# Nanobody mutations at the C-terminal face of an actinomycete DNA hydrolase

An isoleucine ends the chain of the target, a DNA hydrolase from Actinomycetes. It lies at the nanobody (VHH) binding site, just past a short helix and alongside strand and loop residues. All structures and binding outcomes below were computed, not measured.

Target sequence: MSETFETIRYTADVVLIDTNGRVLLIERGWDPYEGCWALPGGHVDPGETSRAAAARELEEETGVPVAADELRQLGVWDAPGRDPRGRYVTVAYLAVVPAGTPTTAGDDARRAEWWPLDALPTLAFDHADILAAI

Starting nanobody: QVQLVESGGGLVQPGGSLRLSCVASGFTSDAVLMNWFRQAPGKEREFVAGVLLKYSITYYADSVKGRFTVSRDDAKNTVYLQMNSLKPEDTGVYYCKRILLFSGDDLWGQGTQVTVSS

Here is the predicted structure of the unmutated complex.
């Protein structure tokens, strides 16, 4: 008898905090979230660990290079309904960088900004729950 | 009333050591970060060192890396700054700052004077 497995989409996200108590967030510029912000992150590629994916996605989306071994795993968020597009599981990571760390500025599909931890914008998905874990 | 109190400052010769304390009182802390800043006369406050409390992740300004160490004693609600190999440029008033998640209730201490001179 064969086993049935649920297809799960595997992602990684990064809580990047600076030394002034701010977190780096990405404005979602597509689909139904105008004005919503998300942690930098994305899907884990074939053959990639979530740690490697977290470091890669952080740099791709924000220009901030953090070595994968400097990321601390926060945990796994796997609630069935956390992503309306399907069943998503994310591994979240944490790092701290100096205030004033340069980020990619741009008018393209993505905008990265530092937000005070005490004055966060509207967050996408369950990213407010991820931030509450730090 | 929640209060942060720095102590342990003083006059020390170059190459000496001091340990500063930052004690939180009056309230169970829900802080995310505890940071040390310093201010020399006529200058703005500058970041020195800090800790992300839940994970004990410490971080340092380049000017103090290798000389200063942050540690903590949760039972006493205290964060320490061990300052070794002190230089005249380390002179200033040292402050601790508590940073909260989701709240605008950030808090500074009153400061403790550190003077490094011959």
């Amino acid at each position: 008898m064969s086993e049935t497995f649920e297809t799960i989409r595997y992602t990684a996200d990064v809580v990047l905090i600076d030394t002034n108590g701010r977190v780096l967030l990405i404005e979602r510029g597509w689909d139904p979230y105008e004005g919503c912000w998300a942690l930098p992150g994305g899907h884990v590629d074939p053959g990639e660990t979530s740690r490697a994916a977290a470091a890669r996605e952080l740099e791709e989306e924000t220009g901030v290079p953090v070595a994968a071994d400097e990321l601390r795993q926060l945990g796994v968020w796997d609630a069935p309904g956390r992503d309306p597009r399907g069943r998503y599981v994310t591994v979240a990571y944490l790092a701290v960088v100096p205030a004033g760390t340069p980020t990619t500025a741009g008018d393209d599909a993505r905008r990265a900004e530092w937000w005070p931890l005490d004055a966060l914008p509207t967050l996408a998905f369950d990213h407010a729950d991820i931030l509450a874990a730090i | 009333q929640v209060q942060l109190v720095e102590s342990g400052g003083g006059l020390v010769q170059p190459g000496g050591s001091l340990r500063l304390s930052c004690v939180a009182s009056g309230f169970t802390s829900d802080a995310v970060l505890m940071n040390w800043f310093r201010q020399a006369p006529g200058k703005e406050r500058e970041f020195v060192a800090g800790v992300l409390l839940k994970y004990s992740i410490t971080y340092y300004a380049d000017s103090v890396k290798g000389r200063f160490t942050v540690s903590r004693d949760d039972a006493k609600n205290t964060v320490y700054l061990q300052m070794n190999s002190l230089k005249p440029e380390d002179t200033g008033v040292y402050y601790c700052k508590r940073i909260l998640l989701f709240s605008g209730d950030d808090l500074w201490g009153q400061g403790t004077q550190v003077t490094v001179s011959s």

Residues are numbered sequentially along each chain, not by an antibody scheme. Each candidate was made from, and compared with, the best binder so far, called the working design.

## Y55P

Binder Tyr55, in CDR2, lay against target Arg72, Leu74, Leu94 and Ile134 and hydrogen-bonded to the Ala133 backbone. Y55P was scored as a predicted loss and was dropped. Proline kept the first three contacts but lost Ile134, and neither it nor binder Lys54 bonded to Ala133. Its small, rigid ring probably covered less surface and constrained the loop.

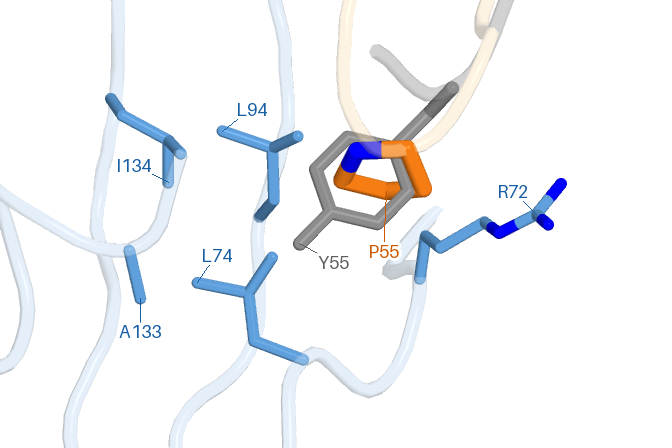
Y55P (old side chain gray, new orange) beside target Arg72, Leu74, Leu94, Ala133 and Ile134 (blue). Each close-up shows one of several predicted models, with close polar atoms joined by dashes; the text follows the consensus of the predictions, so the two can differ.

## D106Y

Asp106, in CDR3, sat near the like-charged target Asp118. The binding outlook for D106Y was likely neutral, and aspartate stayed. Tyrosine removed the charge pairing but found no stable contact, suggesting that any repulsion had been minor.

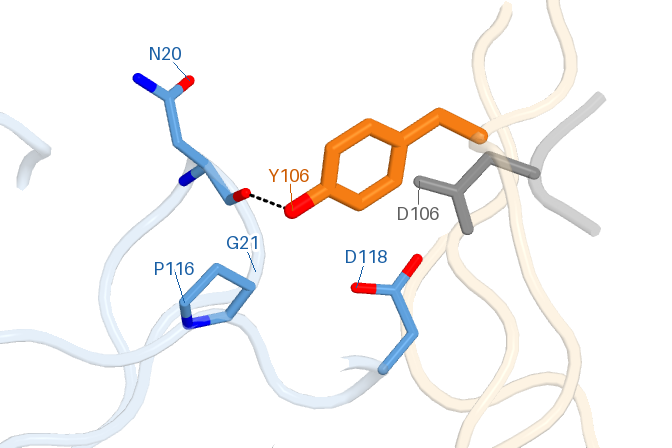
D106Y with target Asn20, Gly21, Pro116 and Asp118.

## L101I

Leu101, in CDR3, contacted target Leu117 and Ala132. Checked in silico, L101I looked like an upgrade and became the working design. Isoleucine kept Leu117 and exchanged Ala132 for Leu131 and Ile134. Since the two side chains are isomers, shape was the likely cause, with branching near the backbone perhaps suiting this position.

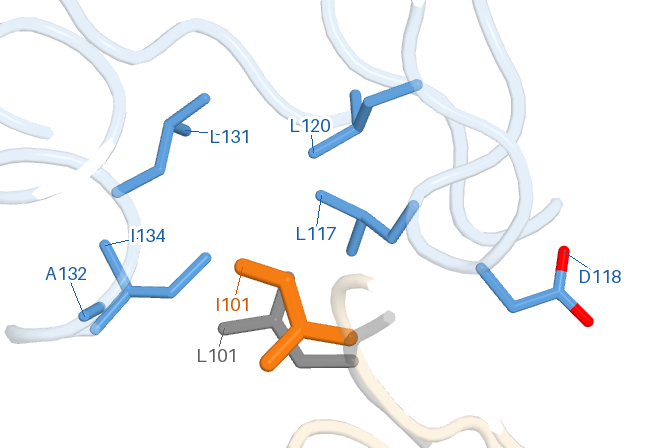
L101I among target Leu117, Leu131, Ala132 and Ile134.

## I99L+G104H

In CDR3, Ile99 rested on target Gly21, and Gly104 grazed target Asp118. The I99L+G104H candidate was expected to bind far less avidly than the working design and was discarded. Leu99 only brushed Gly21, while His104 made marginal contact with target Asp118 and Ala119. Poorer packing or the loss of a flexible glycine could have been responsible; the pair did not separate them.

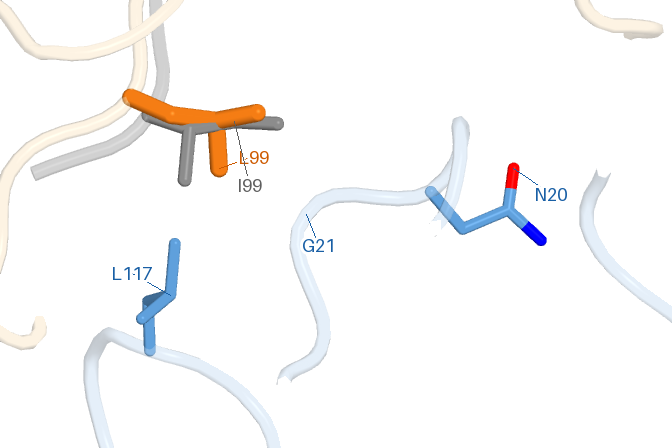
I99L near target Asn20, Gly21 and Leu117.

## L100K

Leu100, in CDR3, lay just within reach of target Leu117 and Asp118. Applying L100K yielded a looser predicted binder, so leucine was retained. Lysine stayed equally peripheral and formed no salt bridge, although binder Gly104 gained a backbone-to-backbone hydrogen bond with Asp118. These contacts did not explain the decline.

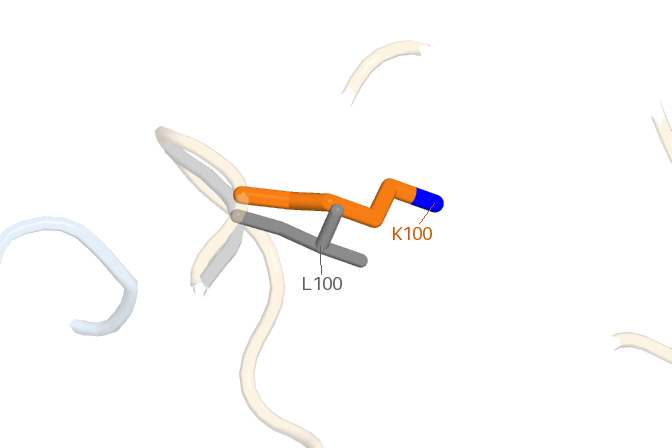
L100K, with no target residue close enough to be drawn.

## N35G

Asn35, in CDR1, hydrogen-bonded to the backbone of target Thr19. The computed verdict on N35G was a large loss, and it was rejected. Glycine made no lasting contact, and binder Ile57 also came away from target Leu94. The asparagine probably anchored the nanobody to this target loop, a role that required a side chain.

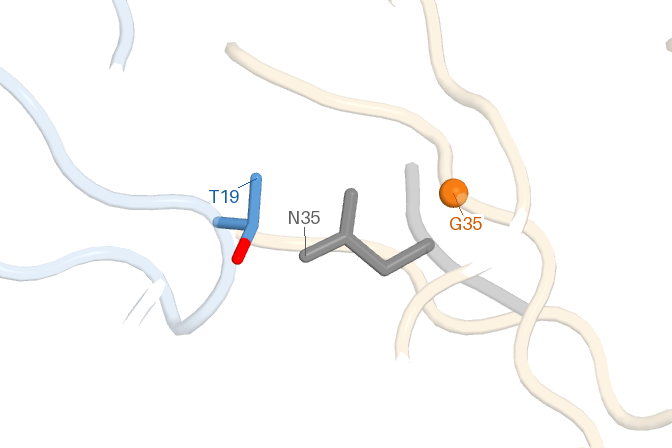
N35G opposite target Thr19.

## L100G

This candidate removed the side chain of Leu100, which only skimmed target Leu117 and Asp118. The modelled outlook for L100G was neutral, leaving the working design unchanged. Glycine had the same faint contacts. Leucine therefore seemed to add little, and the lysine result more likely reflected a cost of lysine itself.

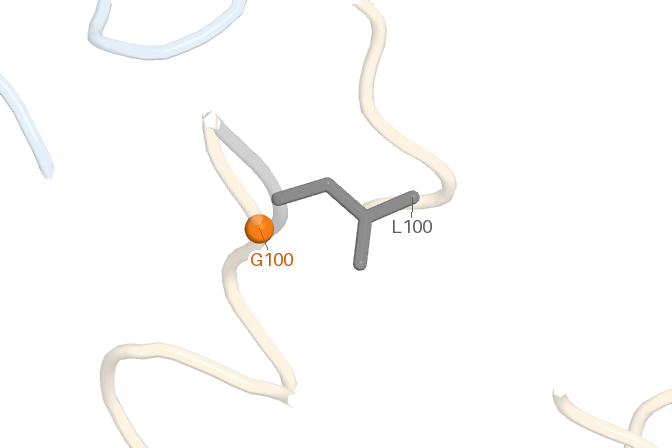
L100G, with no target residue within drawing range.

## L52F+Y55F

In CDR2, Leu52 touched target Leu94, while Tyr55 met target Arg72, Leu74, Leu94 and Ile134 and bonded to the Ala133 backbone. In silico, L52F+Y55F appeared to be an upgrade, and both mutations were carried forward.

Phe52 spanned Leu94, Val96 and Ile134 of the target. Phe55 kept Arg72, Leu74 and Leu94 but gave up Ile134 and the hydrogen bond. Binder Lys54 gained Leu74, Ile57 shifted from Leu94 to Val96, and Ile101 reached target Leu120. Fuller coverage of the nonpolar strand surface plausibly helped, though neither mutation could be credited alone.

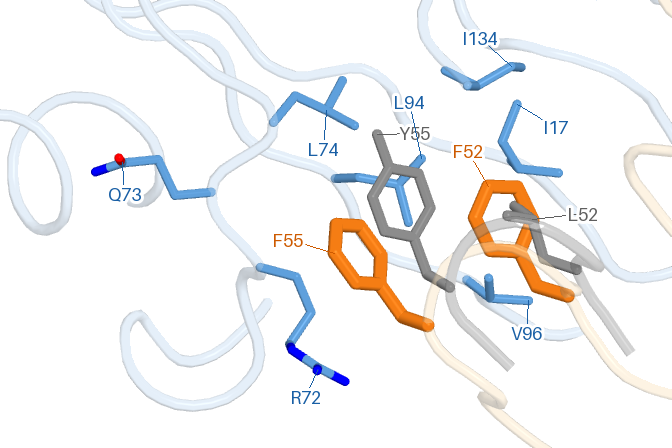
L52F+Y55F against target Arg72, Leu74, Leu94, Val96 and Ile134.

## K54I

Lys54, in CDR2, leaned on target Leu74 and Ile134. With K54I, the binder was predicted to bind about as avidly as the working design, which kept its lysine. Isoleucine had no persistent contact, but binder Phe55 picked up Ile134 and a backbone hydrogen bond to target Arg72. This and other rearrangements may have offset the lost packing.

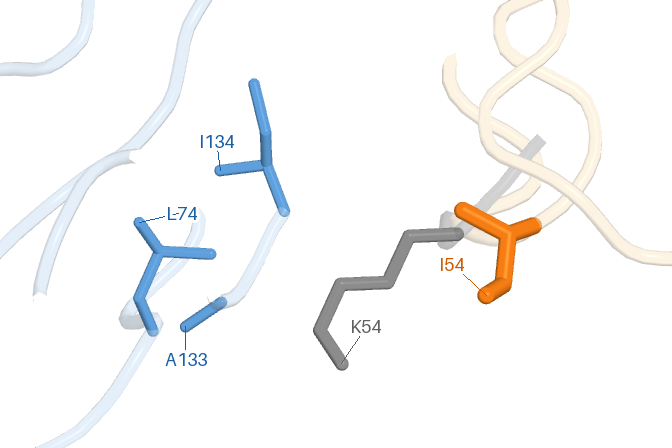
K54I beside target Leu74, Ala133 and Ile134.

## F52L+I101L

Phe52 covered target Leu94, Val96 and Ile134, and Ile101 met target Leu117, Leu120, Leu131 and Ile134. Restoring both leucines with F52L+I101L gave a much looser predicted binder, which was set aside. Leu52 reached only Leu94, and Leu101 returned to Leu117 and Ala132. Binder Phe55 gained Ile134, but this apparently could not make up for thinner packing at the two reverted positions.

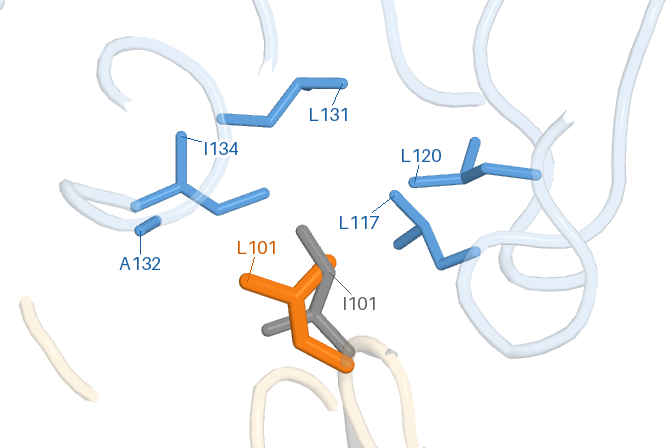
I101L among target Leu117, Leu120, Leu131, Ala132 and Ile134.

## L33Y

Leu33, in CDR1, contacted target Ile17. L33Y was scored as a large predicted loss and was not kept. Tyrosine touched target Ile17, Asp18, Thr19 and Gly21 and hydrogen-bonded to the Asp18 backbone. Elsewhere, some contacts formed, while binder Val32, Phe52 and Lys54 lost target Ile134, Val96 and Leu74, respectively. The bulky ring may have shifted the binder into a poorer overall fit despite its extra local contacts.

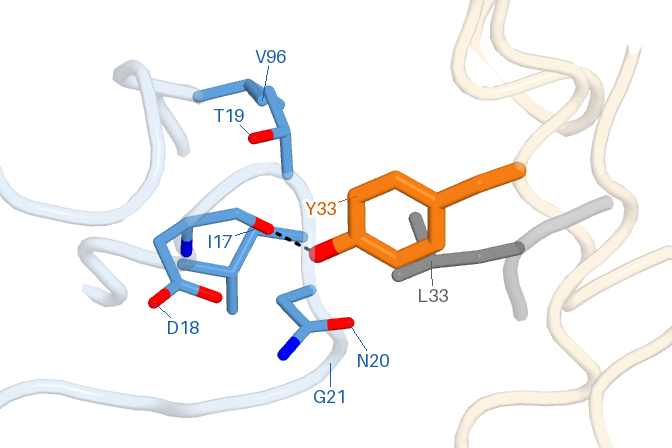
L33Y against target Ile17, Asp18, Thr19 and Gly21.

## I57K+G104R

Ile57, in CDR2, sat on target Val96, and Gly104 lay at the fringe of target Asp118. The computed outlook for I57K+G104R was strongly negative, and neither mutation was adopted. Arg104 formed a salt bridge with Asp118, whereas Lys57 held no steady contact. Placing a charge by the nonpolar strand surface, or replacing the loop glycine, may have outweighed the new ion pair.

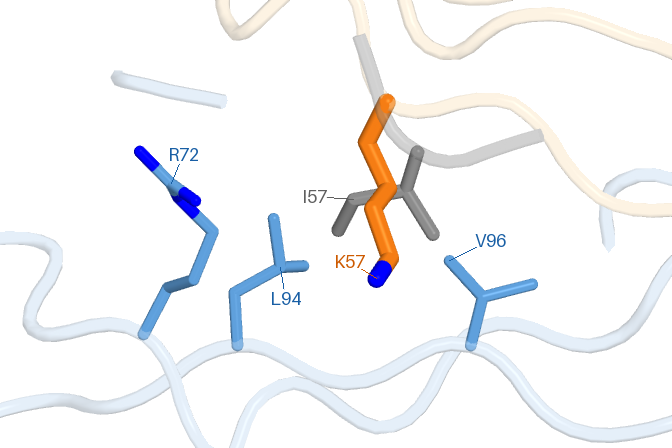
I57K near target Arg72, Leu94 and Val96.

## V32M

Val32, in CDR1, touched target Ile134. Checked in silico, V32M looked like a wash, so valine remained. Methionine reached target Gly21 and Leu117 instead, and binder Phe55 gained Ile134. One set of contacts seemed to have been traded for another of similar value.

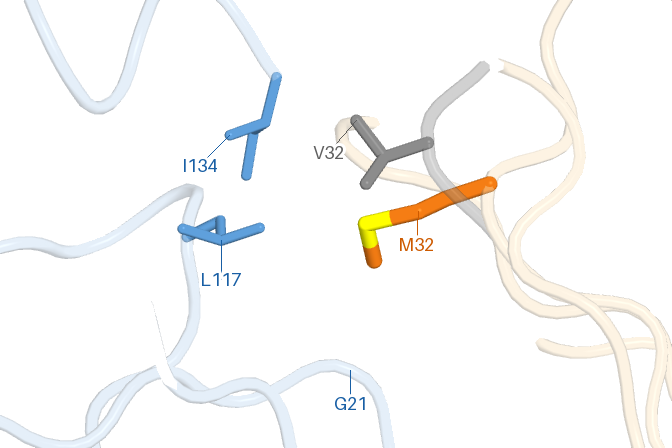
V32M with target Gly21, Leu117 and Ile134.

## I57Y

Ile57 still had target Val96 as its partner. The I57Y candidate was expected to bind more avidly and became the working design. Tyrosine lay across target Arg72, Ala95 and Val96 and hydrogen-bonded to the Glu70 backbone. Binder Phe55 gained Ile134 and a backbone bond to Arg72, although a few contacts elsewhere lapsed. A ring with a polar tip probably suited this spot, where nonpolar surface adjoined accessible backbone.

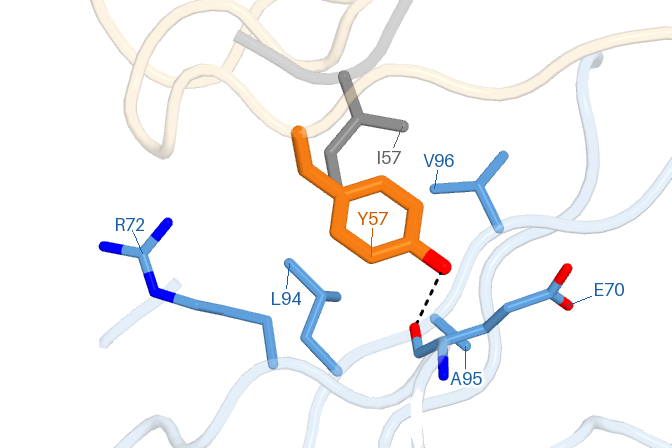
I57Y with target Glu70, Arg72, Ala95 and Val96.

## Y57M

Tyr57 bonded to the backbone of target Glu70 and covered Arg72, Ala95 and Val96. Y57M yielded a binder predicted to be looser, and tyrosine was kept. Methionine preserved that packing and added target Leu94, but the hydrogen bond was gone. Either the ring or its hydroxyl could have been the missing feature.

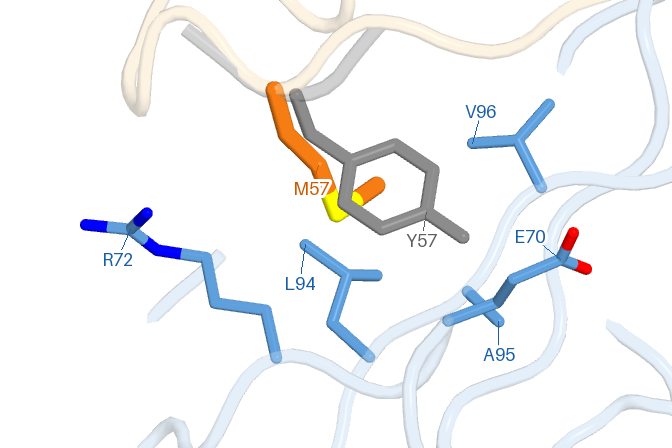
Y57M with target Glu70, Arg72, Leu94, Ala95 and Val96.

## I101T

In the current working design, Ile101 contacted target Leu117. The predicted verdict on I101T was neutral, and isoleucine stayed. Threonine had no stable target contact, while binder Lys97 gained a hydrogen bond to target Asn20 and binder Phe47 reached target Pro98. These may have compensated. Alternatively, the β-branching that threonine shares with isoleucine, and leucine lacks, may have mattered more than direct packing.

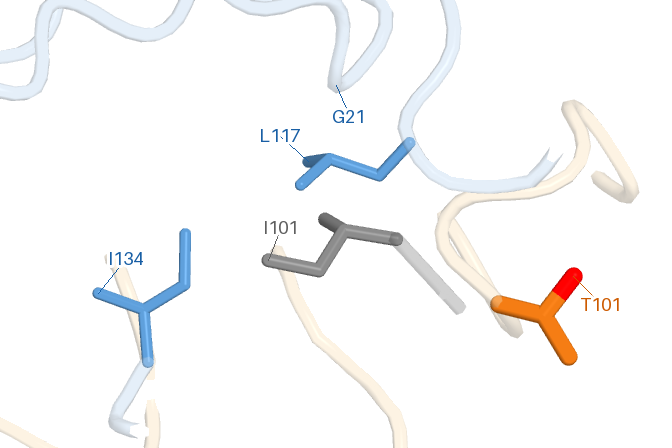
I101T near target Gly21, Leu117 and Ile134.

## Y57F

This candidate removed only the hydroxyl from Tyr57, the residue bonded to the target Glu70 backbone. The modelled binding outlook for Y57F was negative, and it was dropped. Phenylalanine contacted target Arg72, Leu94, Ala95 and Val96 without that bond. Binder Phe55 also lost its bond to Arg72, Ile101 left target Leu117, and Phe102 left target Ile134. Together with Y57M, this pointed to the hydroxyl as tyrosine's advantage.

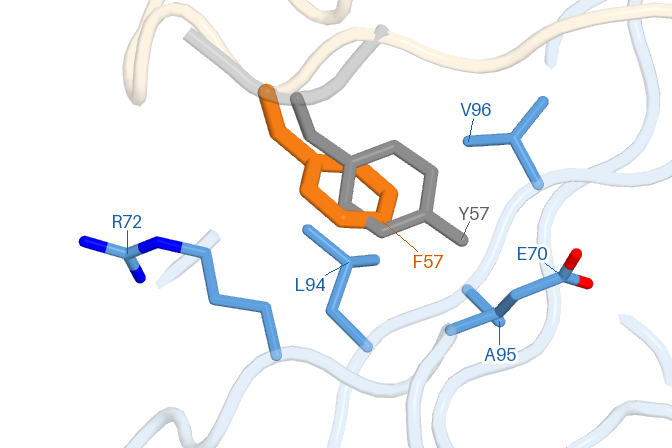
Y57F with target Glu70, Arg72, Leu94, Ala95 and Val96.

## The resulting design

The best design carried L52F+Y55F+I57Y+L101I. It was predicted to bind far better than the starting nanobody, with a confidently modelled interface.

Final sequence: QVQLVESGGGLVQPGGSLRLSCVASGFTSDAVLMNWFRQAPGKEREFVAGVFLKFSYTYYADSVKGRFTVSRDDAKNTVYLQMNSLKPEDTGVYYCKRILIFSGDDLWGQGTQVTVSS

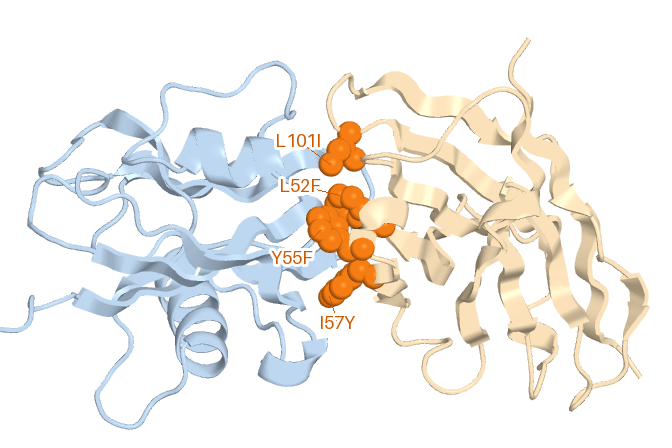
The final complex, with the target pale blue, the binder pale orange and side chains differing from the start as orange spheres.

## What the predictions favored

The predictions favored aromatic CDR2 side chains over the target's strand surface and C-terminus. Binder Phe52 and Phe55, introduced together, shared target Leu94 and Ile134, with Phe55 extending to Arg72 and Leu74. Position 57 did best with tyrosine, which combined packing on Val96 with a hydrogen bond to the Glu70 backbone.

At target Thr19, the predictions favored keeping the hydrogen bond from binder Asn35, surrounded by Leu33, Phe47 and Tyr59. In CDR3, isoleucine was preferred to leucine at position 101, facing target Leu117, and threonine was tolerated later. Binder positions 32, 54 and 106 each accepted a substitution without predicted benefit.

Mutations to avoid were proline at binder position 55, glycine at 35, tyrosine at 33 and lysine at 100. Both pairs that replaced Gly104 also fared badly, though its share of the blame was unresolved. Neither easing charge repulsion nor adding a salt bridge at target Asp118 produced a candidate with better predicted binding.